Target, the quinol monooxygenase YgiN from Geodermatophilus: MSLLVIHLCWTDAGPEELARLQRLLPPVRLLREGPCLHRRTWPSGSRVLGIEVWGDDDAARRHLDELPLDSVAAGLEAPTVVVLVFPEAYRSVLPIVVGTTGEDRDVLSPFAAASARR

Starting design, a 73-residue minibinder: GKIKEFKVPPDENPKIEPVKNPEYEPYLGRYDVGALYPIAEIDGKRYRATVIIFTDKETGERFVVEVELEELN

This is the structural model for those sequences.
């Protein structure tokens, strides 16, 4: 079973579009039900960037097929999408679901580094 | 239409390599910062992907923070 890392870029996206997008595509951060293992979206200049990790190829493909409609619902054109398809052995090093904590210890957000680079 | 897909070749023992980048220094108290550098191929062209991964030292949770592609000649 492949592991998919998906990079997303929506152009001409402001705060209102981001808020709508995040209601349609909510963040996935820790132990979540379903095949999407991780999802974050954040603003970068006049764009919204996203990274997702999926553990089910068919579910990821259905999501990608629906993504243009979700984007239009948020007031955006379809994003530019890059998919890296990793063999199953990479699960040992790529994002995992951890069943040990629900506590939000927000010392530093890992995504602040990505946002700051813009 | 605007989807680019890259298949990463098999690696039975992938390893995250440590990253030395001053930009990440503030995060090193909480996270280990590393990267994967897979070679990916589409339509016969080869690319180096840089996939930056933060690993939370306390929980073991990993985050893909950045993905960058560079075409190889």
């Amino acid at each position: 079973m492949s592991l998919l890392v998906i990079h997303l870029c929506w152009t001409d996206a402001g705060p209102e579009e981001l808020a709508r997008l995040q209601r349609l595509l909510p963040p996935v951060r820790l132990l979540r039900e379903g095949p999407c293992l991780h999802r974050r979206t954040w603003p970068s200049g006049s764009r919204v960037l996203g990274i997702e990790v999926w553990g089910d190829d068919d579910a990821a493909r259905r999501h990608l097929d629906e993504l243009p409609l979700d984007s239009v619902a948020a007031g955006l054109e379809a994003p530019t999408v890059v998919v890296l398809v990793f063999p199953e052995a990479y699960r040992s090093v790529l994002p995992i679901v951890v069943g040990t904590t629900g506590e939000d210890r927000d010392v530093l957000s890992p995504f602040a580094a990505a946002s700051a680079r813009r | 239409g605007k989807i680019k897909e890259f298949k990463v070749p098999p690696d039975e023992n992938p390893k995250i390599e440590p990253v030395k980048n001053p930009e990440y220094e503030p995060y090193l108290g909480r996270y280990d910062v590393g990267a994967l550098y897979p070679i990916a191929e589409i339509d016969g062209k080869r690319y180096r992907a840089t996939v930056i991964i933060f690993t939370d030292k306390e929980t073991g949770e990993r985050f893909v923070v950045e993905v960058e592609l560079e075409e190889l000649n």

The site centres on an exposed target strand, Val81 to Phe86, which pairs with the binder's first strand through backbone hydrogen bonds. Beside it lie a short target helix bearing Ala89, Tyr90 and Val93, a sheet surface around Ile51, and a loop carrying Pro110 and Phe111. All structures and outcomes here come from computation, and none reflects a measured affinity. Each round mutates the binder and is compared with the reference, the best design so far.

## Round 1: positions 9 and 26

With proline 9 changed to leucine and proline 26 to lysine, the modelled interface improves greatly. The contacts do not explain why. Loop position 9 still only grazes the target's Pro87 and Tyr90, and position 26, in the binder's helix, has no stable partner before or after. Removing prolines may ease backbone constraints, but neither mutation can be credited alone. Both enter the reference.

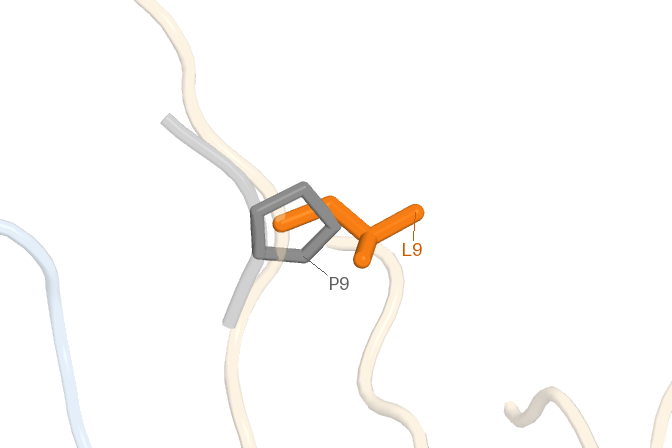
Proline 9 to leucine, with no target residue near enough to draw; close-ups show old side chains in gray, new ones in orange and target residues in blue. Only one of the repeated predictions is pictured each time, with dashes for its possible hydrogen bonds; the description keeps to bonds found in a majority of the models.

## Round 2: position 64

Valine 64 to isoleucine, in the binder's fifth strand, is predicted to be helpful. Valine rests against the target's Ile51 and Pro95; isoleucine keeps both and also reaches Val5. The extra carbon probably fills hydrophobic space while preserving the branched shape that suits a strand. The mutation is carried forward.

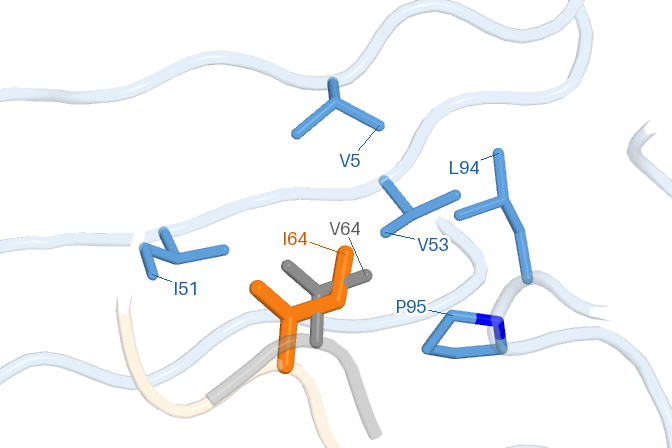
Valine 64 to isoleucine, with target Val5, Ile51, Val53, Leu94 and Pro95.

## Round 3: positions 2 and 11

Lysine 2 to histidine and aspartate 11 to glutamate leave the modelled interface essentially unchanged. Position 2 bonds to the target's Val81 through its backbone, which histidine does equally well. In the loop, Glu11 adds a hydrogen bond to its existing contact with the target's Tyr90, without evident benefit. The reference stands.

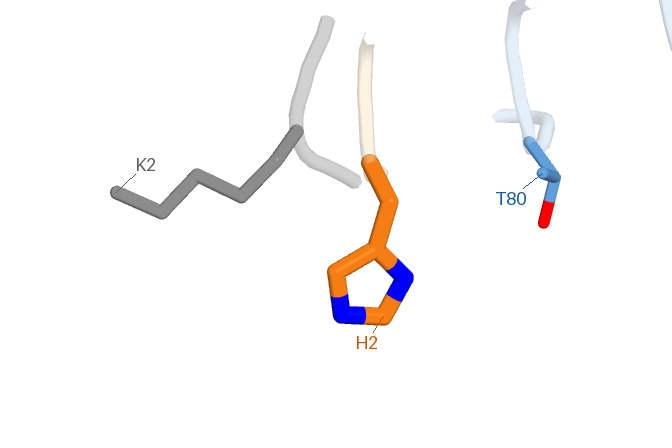
Lysine 2 to histidine, with target Thr80.

## Round 4: positions 30 and 58

Arginine 30 to methionine, together with glutamate 58 to phenylalanine, is predicted to be harmless. Helix position 30 draws back from the target's Arg105, and loop position 58 loses its salt bridge to the same residue, suggesting that this contact contributes little. Neither mutation is kept.

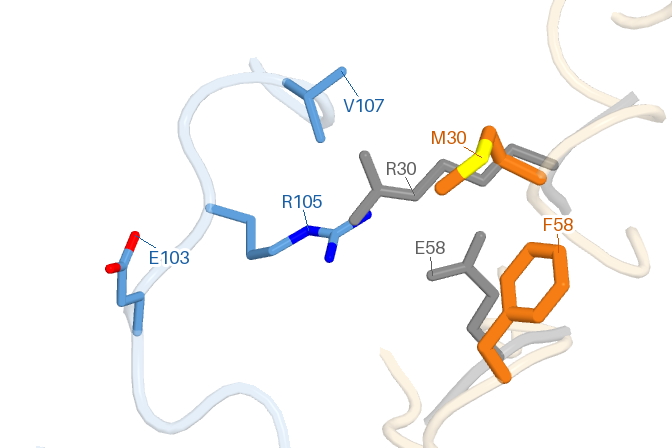
Arginine 30 to methionine and glutamate 58 to phenylalanine, with target Glu103, Arg105 and Val107.

## Round 5: positions 6, 9, 54 and 61

Phenylalanine 6 to tyrosine, leucine 9 to phenylalanine, phenylalanine 54 to methionine and glutamate 61 to arginine together make no appreciable predicted difference. Tyr6 preserves the strand pairing and the ring's contacts with target Val82 and Leu84, while position 9 stays marginal. Position 54 shifts from target Phe111 to Pro110. Position 61 exchanges an Arg29 salt bridge and a Thr100 contact for packing against Val107. The reference is retained.

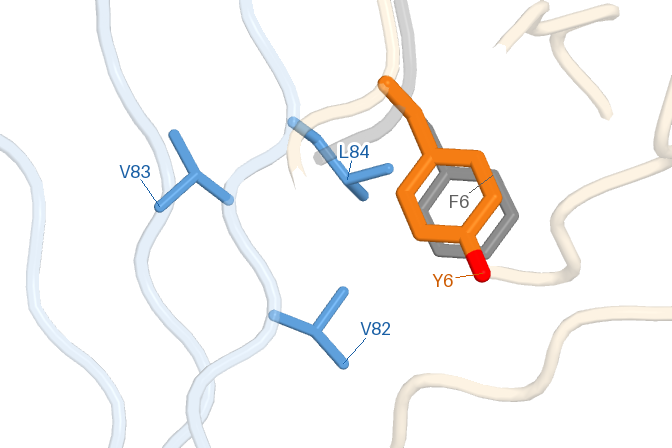
Phenylalanine 6 to tyrosine, with target Val82, Val83 and Leu84.

## Round 6: positions 3 and 11

The modelled interface holds steady with isoleucine 3 to valine and aspartate 11 to alanine. The smaller side chains still meet the target's Val81 and Tyr90, respectively, so the acid at position 11 appears dispensable. Neither is adopted.

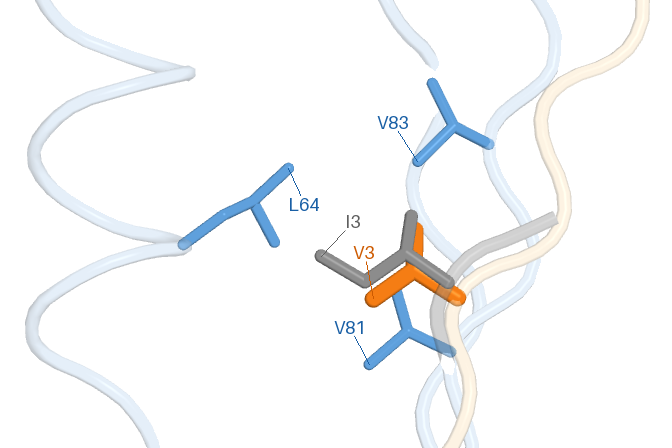
Isoleucine 3 to valine, with target Leu64, Val81 and Val83.

## Round 7: position 26

Lysine 26 to arginine is predicted to be neutral. Lysine lies near the like charge of the target's Arg117, whereas arginine has no persistent partner. Any repulsion relieved seems minor, and lysine stays.

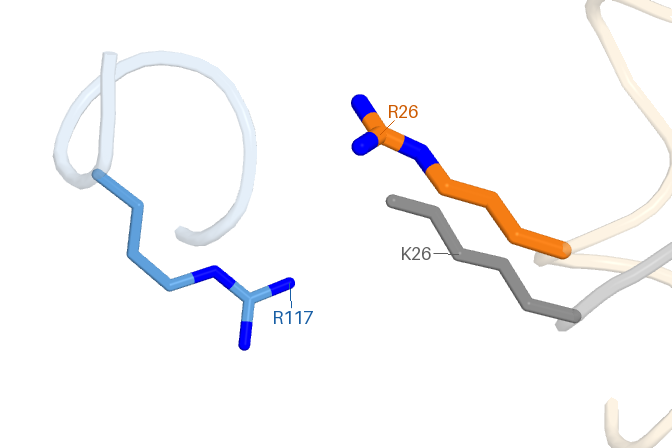
Lysine 26 to arginine, with target Arg117.

## Round 8: positions 12 and 62

When glutamate 12 to proline accompanies arginine 62 to leucine, the modelled interface deteriorates. Loop position 12 loses only a glancing contact with the target's Ala89. In the fifth strand, Arg62 donates a hydrogen bond to the backbone of target Ser92 and lies against Val93 and Pro95; leucine retains only Pro95. That loss is the likelier cause, although the proline may contribute. Both are discarded.

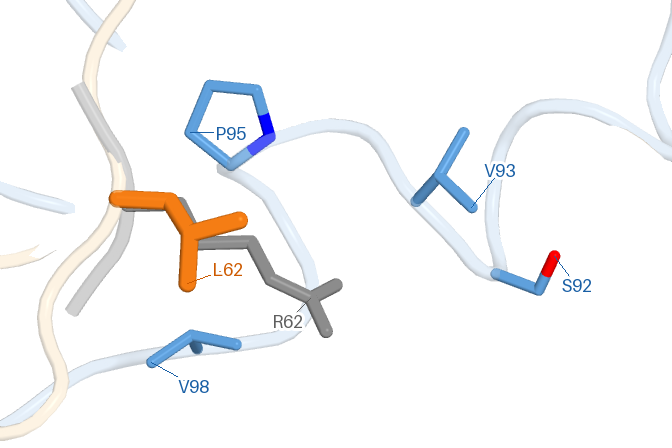
Arginine 62 to leucine, with target Ser92, Val93, Pro95 and Val98.

## Round 9: positions 14, 42, 67 and 69

Proline 14 to isoleucine, isoleucine 42 to glutamine, valine 67 to isoleucine and leucine 69 to isoleucine are jointly predicted to be helpful. Loop position 14 keeps the target's Ala89, Tyr90 and Val93, and position 42 remains out of contact. In the fifth strand, Ile67 settles against target His7, Ile51 and Leu84, which valine only brushed, while position 69 loosens from Leu84. Fuller packing at 67 is a plausible explanation, though it is not tested alone. All four join the reference.

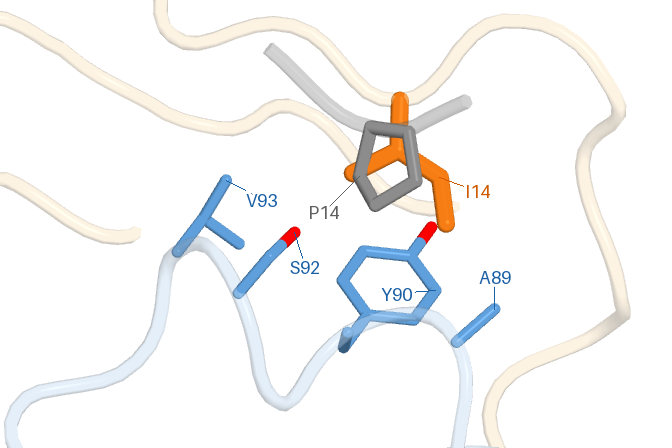
Proline 14 to isoleucine, with target Ala89, Tyr90, Ser92 and Val93.

## Round 10: positions 4 and 5

Lysine 4 to leucine with glutamate 5 to glutamine is predicted to be harmless. Position 4 keeps its backbone bonds to the target's Val81 and Val83. Gln5 forfeits the salt bridge with target Arg61 but still covers Val83 and Val85, implying that pairing and packing matter more here than charge. The reference is unchanged.

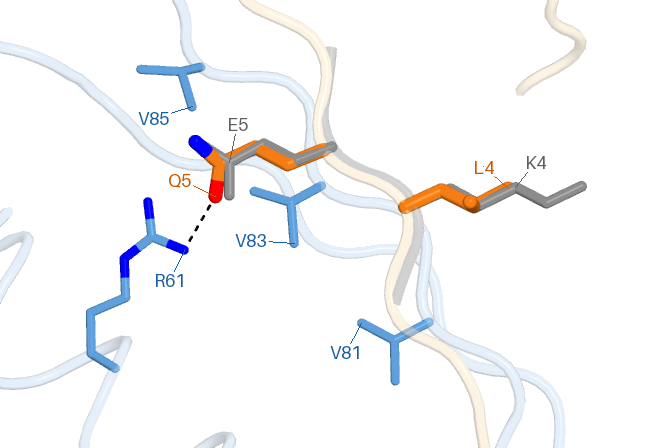
Glutamate 5 to glutamine and lysine 4 to leucine, with target Arg61, Val81, Val83 and Val85.

## Round 11: positions 9, 24, 36 and 63

Under leucine 9 to methionine, tyrosine 24 to phenylalanine, leucine 36 to glycine and phenylalanine 63 to tyrosine, the modelled interface deteriorates sharply. Met9 gains a backbone hydrogen bond to target Tyr90, Tyr63 adds target His38 to its Arg40 contact, and position 24 still touches nothing. Gly36, however, loses leucine's packing on target Tyr90 and Val93, and the binder's Val8, Ile14 and Arg62 each lose a contact nearby. Glycine probably leaves a cavity and weakens the binder's second strand, although its effect is not isolated. The set is rejected.

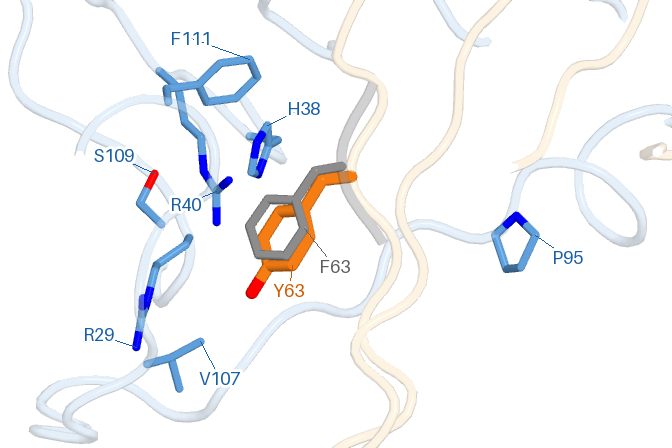
Phenylalanine 63 to tyrosine, with target residues including His38, Arg40 and Phe111.

## Round 12: positions 2, 30, 49 and 65

Lysine 2 to arginine, arginine 30 to methionine, alanine 49 to tyrosine and valine 65 to glutamate are predicted to be very harmful in combination. Positions 2 and 30 show no change in contacts. Tyr49 still meets the target's Leu84, and Glu65 keeps Phe111 while gaining a salt bridge to Arg40, so no lost contact explains the result. The large ring may crowd a space suited to alanine, or the acid may be costly to bury. None is retained.

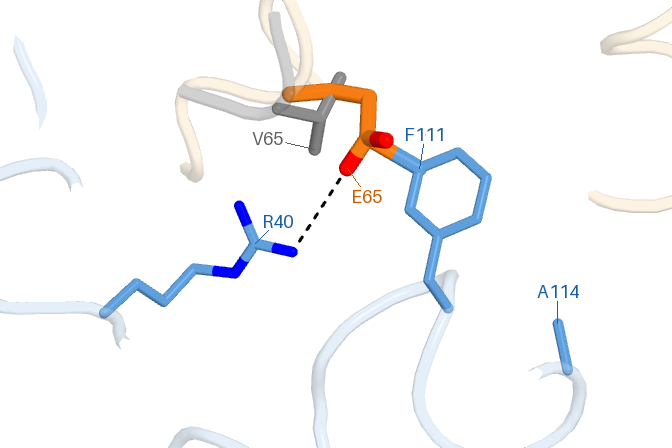
Valine 65 to glutamate, with target Arg40, Phe111 and Ala114.

## Round 13: position 3

Isoleucine 3 to tryptophan neither helps nor harms the modelled interface. The ring extends from the target's Val81 to Leu64 and Val83, but the binder's Lys2 loses its backbone bond to Val81, perhaps offsetting the gain. Isoleucine remains.

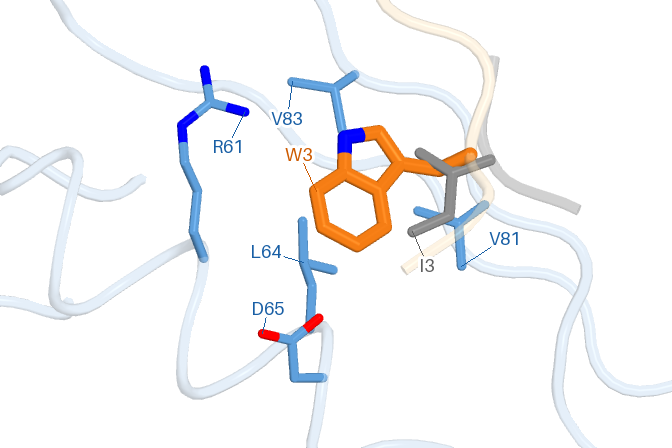
Isoleucine 3 to tryptophan, with target residues including Leu64, Val81 and Val83.

## Round 14: positions 31 and 61

Tyrosine 31 to phenylalanine plus glutamate 61 to proline is predicted to be harmful. Phe31 keeps the target's Pro110. Pro61 loses the Arg29 salt bridge and only skims Val97, while the binder's Ile67 parts from target Ile51. Since round 5 tolerates losing that bridge, distortion of the fifth strand by proline is a likelier cause, though the missing hydroxyl at 31 may matter. The reference stands.

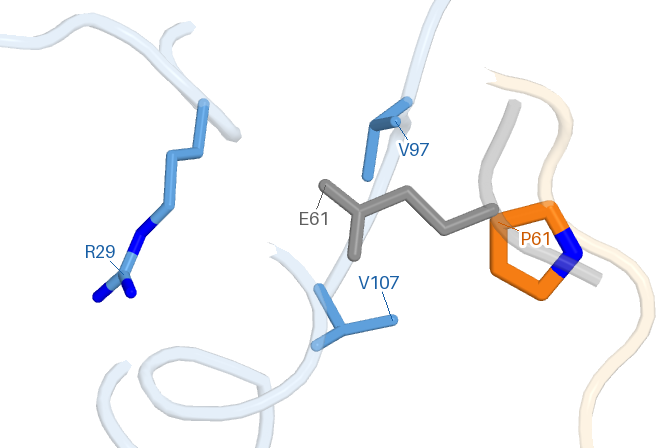
Glutamate 61 to proline, with target Arg29, Val97 and Val107.

## Round 15: position 9

On its own, leucine 9 to methionine is predicted to be harmless. Either residue makes only faint contact with the target's Pro87 and Tyr90, so round 11's decline probably arises from its other mutations. Leucine is kept.

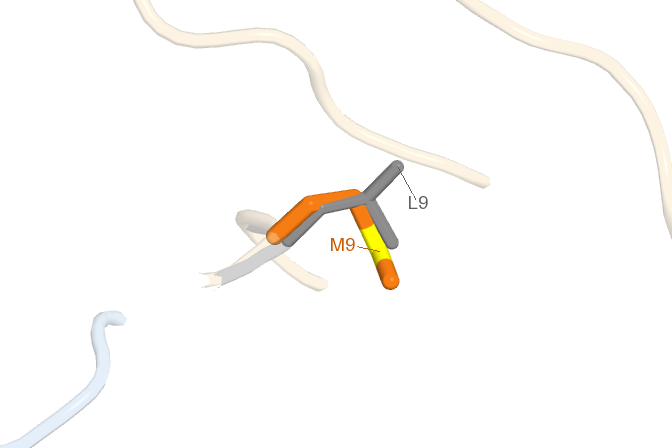
Leucine 9 to methionine, with no target residue near enough to draw.

## Round 16: position 36

The modelled interface is much the same after leucine 36 to isoleucine. Both pack against the target's Tyr90 and Val93, suggesting that hydrophobic bulk matters here more than exact branching. The reference is unchanged.

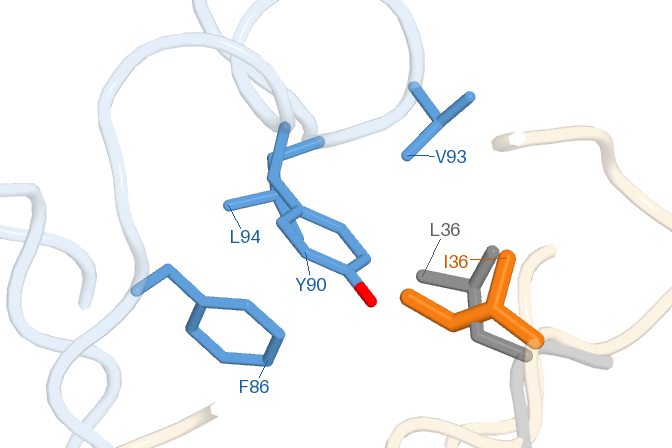
Leucine 36 to isoleucine, with target Phe86, Tyr90, Val93 and Leu94.

## What the target asks of a binder

The best design carries the mutations of rounds 1, 2 and 9, and its interface is confidently modelled and predicted to be far better than the starting one.

Final design: GKIKEFKVLPDENIKIEPVKNPEYEKYLGRYDVGALYPIAEQDGKRYRATVIIFTDKETGERFIVEIEIEELN

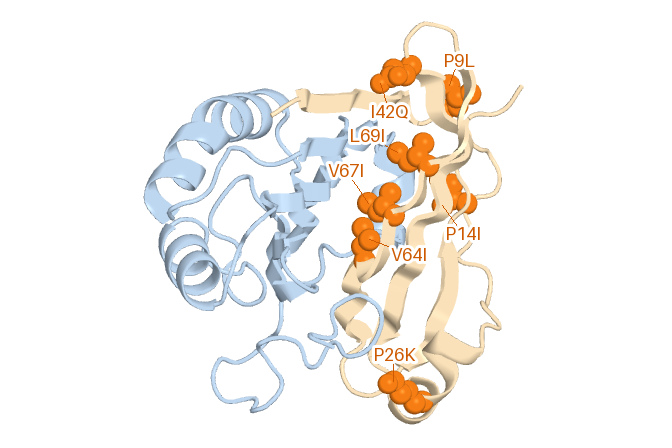
The final complex, with the target pale blue, the binder pale orange and side chains that differ from the start as orange spheres.

The predictions favor a binder whose residues 2 to 8 pair with the target's Val81 to Val85, with an aromatic ring at 6 over Val82 and Leu84 and latitude in the side chains at 2 to 5. They favor isoleucine at binder positions 64 and 67 against the target surface around Ile51, with the evidence clearest for 64. Against the target's Tyr90 and Val93 they favor aliphatic side chains at 14 and 36, alongside an arginine at 62 that reaches the Ser92 backbone. Binder positions 9 and 26 fare best without their original prolines, judged as a pair.

Salt bridges to the target's Arg29, Arg61 and Arg105 appear optional. The substitutions to avoid, each implicated only in combination, are glycine at 36, proline at 61, leucine at 62, a bulky ring at 49 and an acid at 65.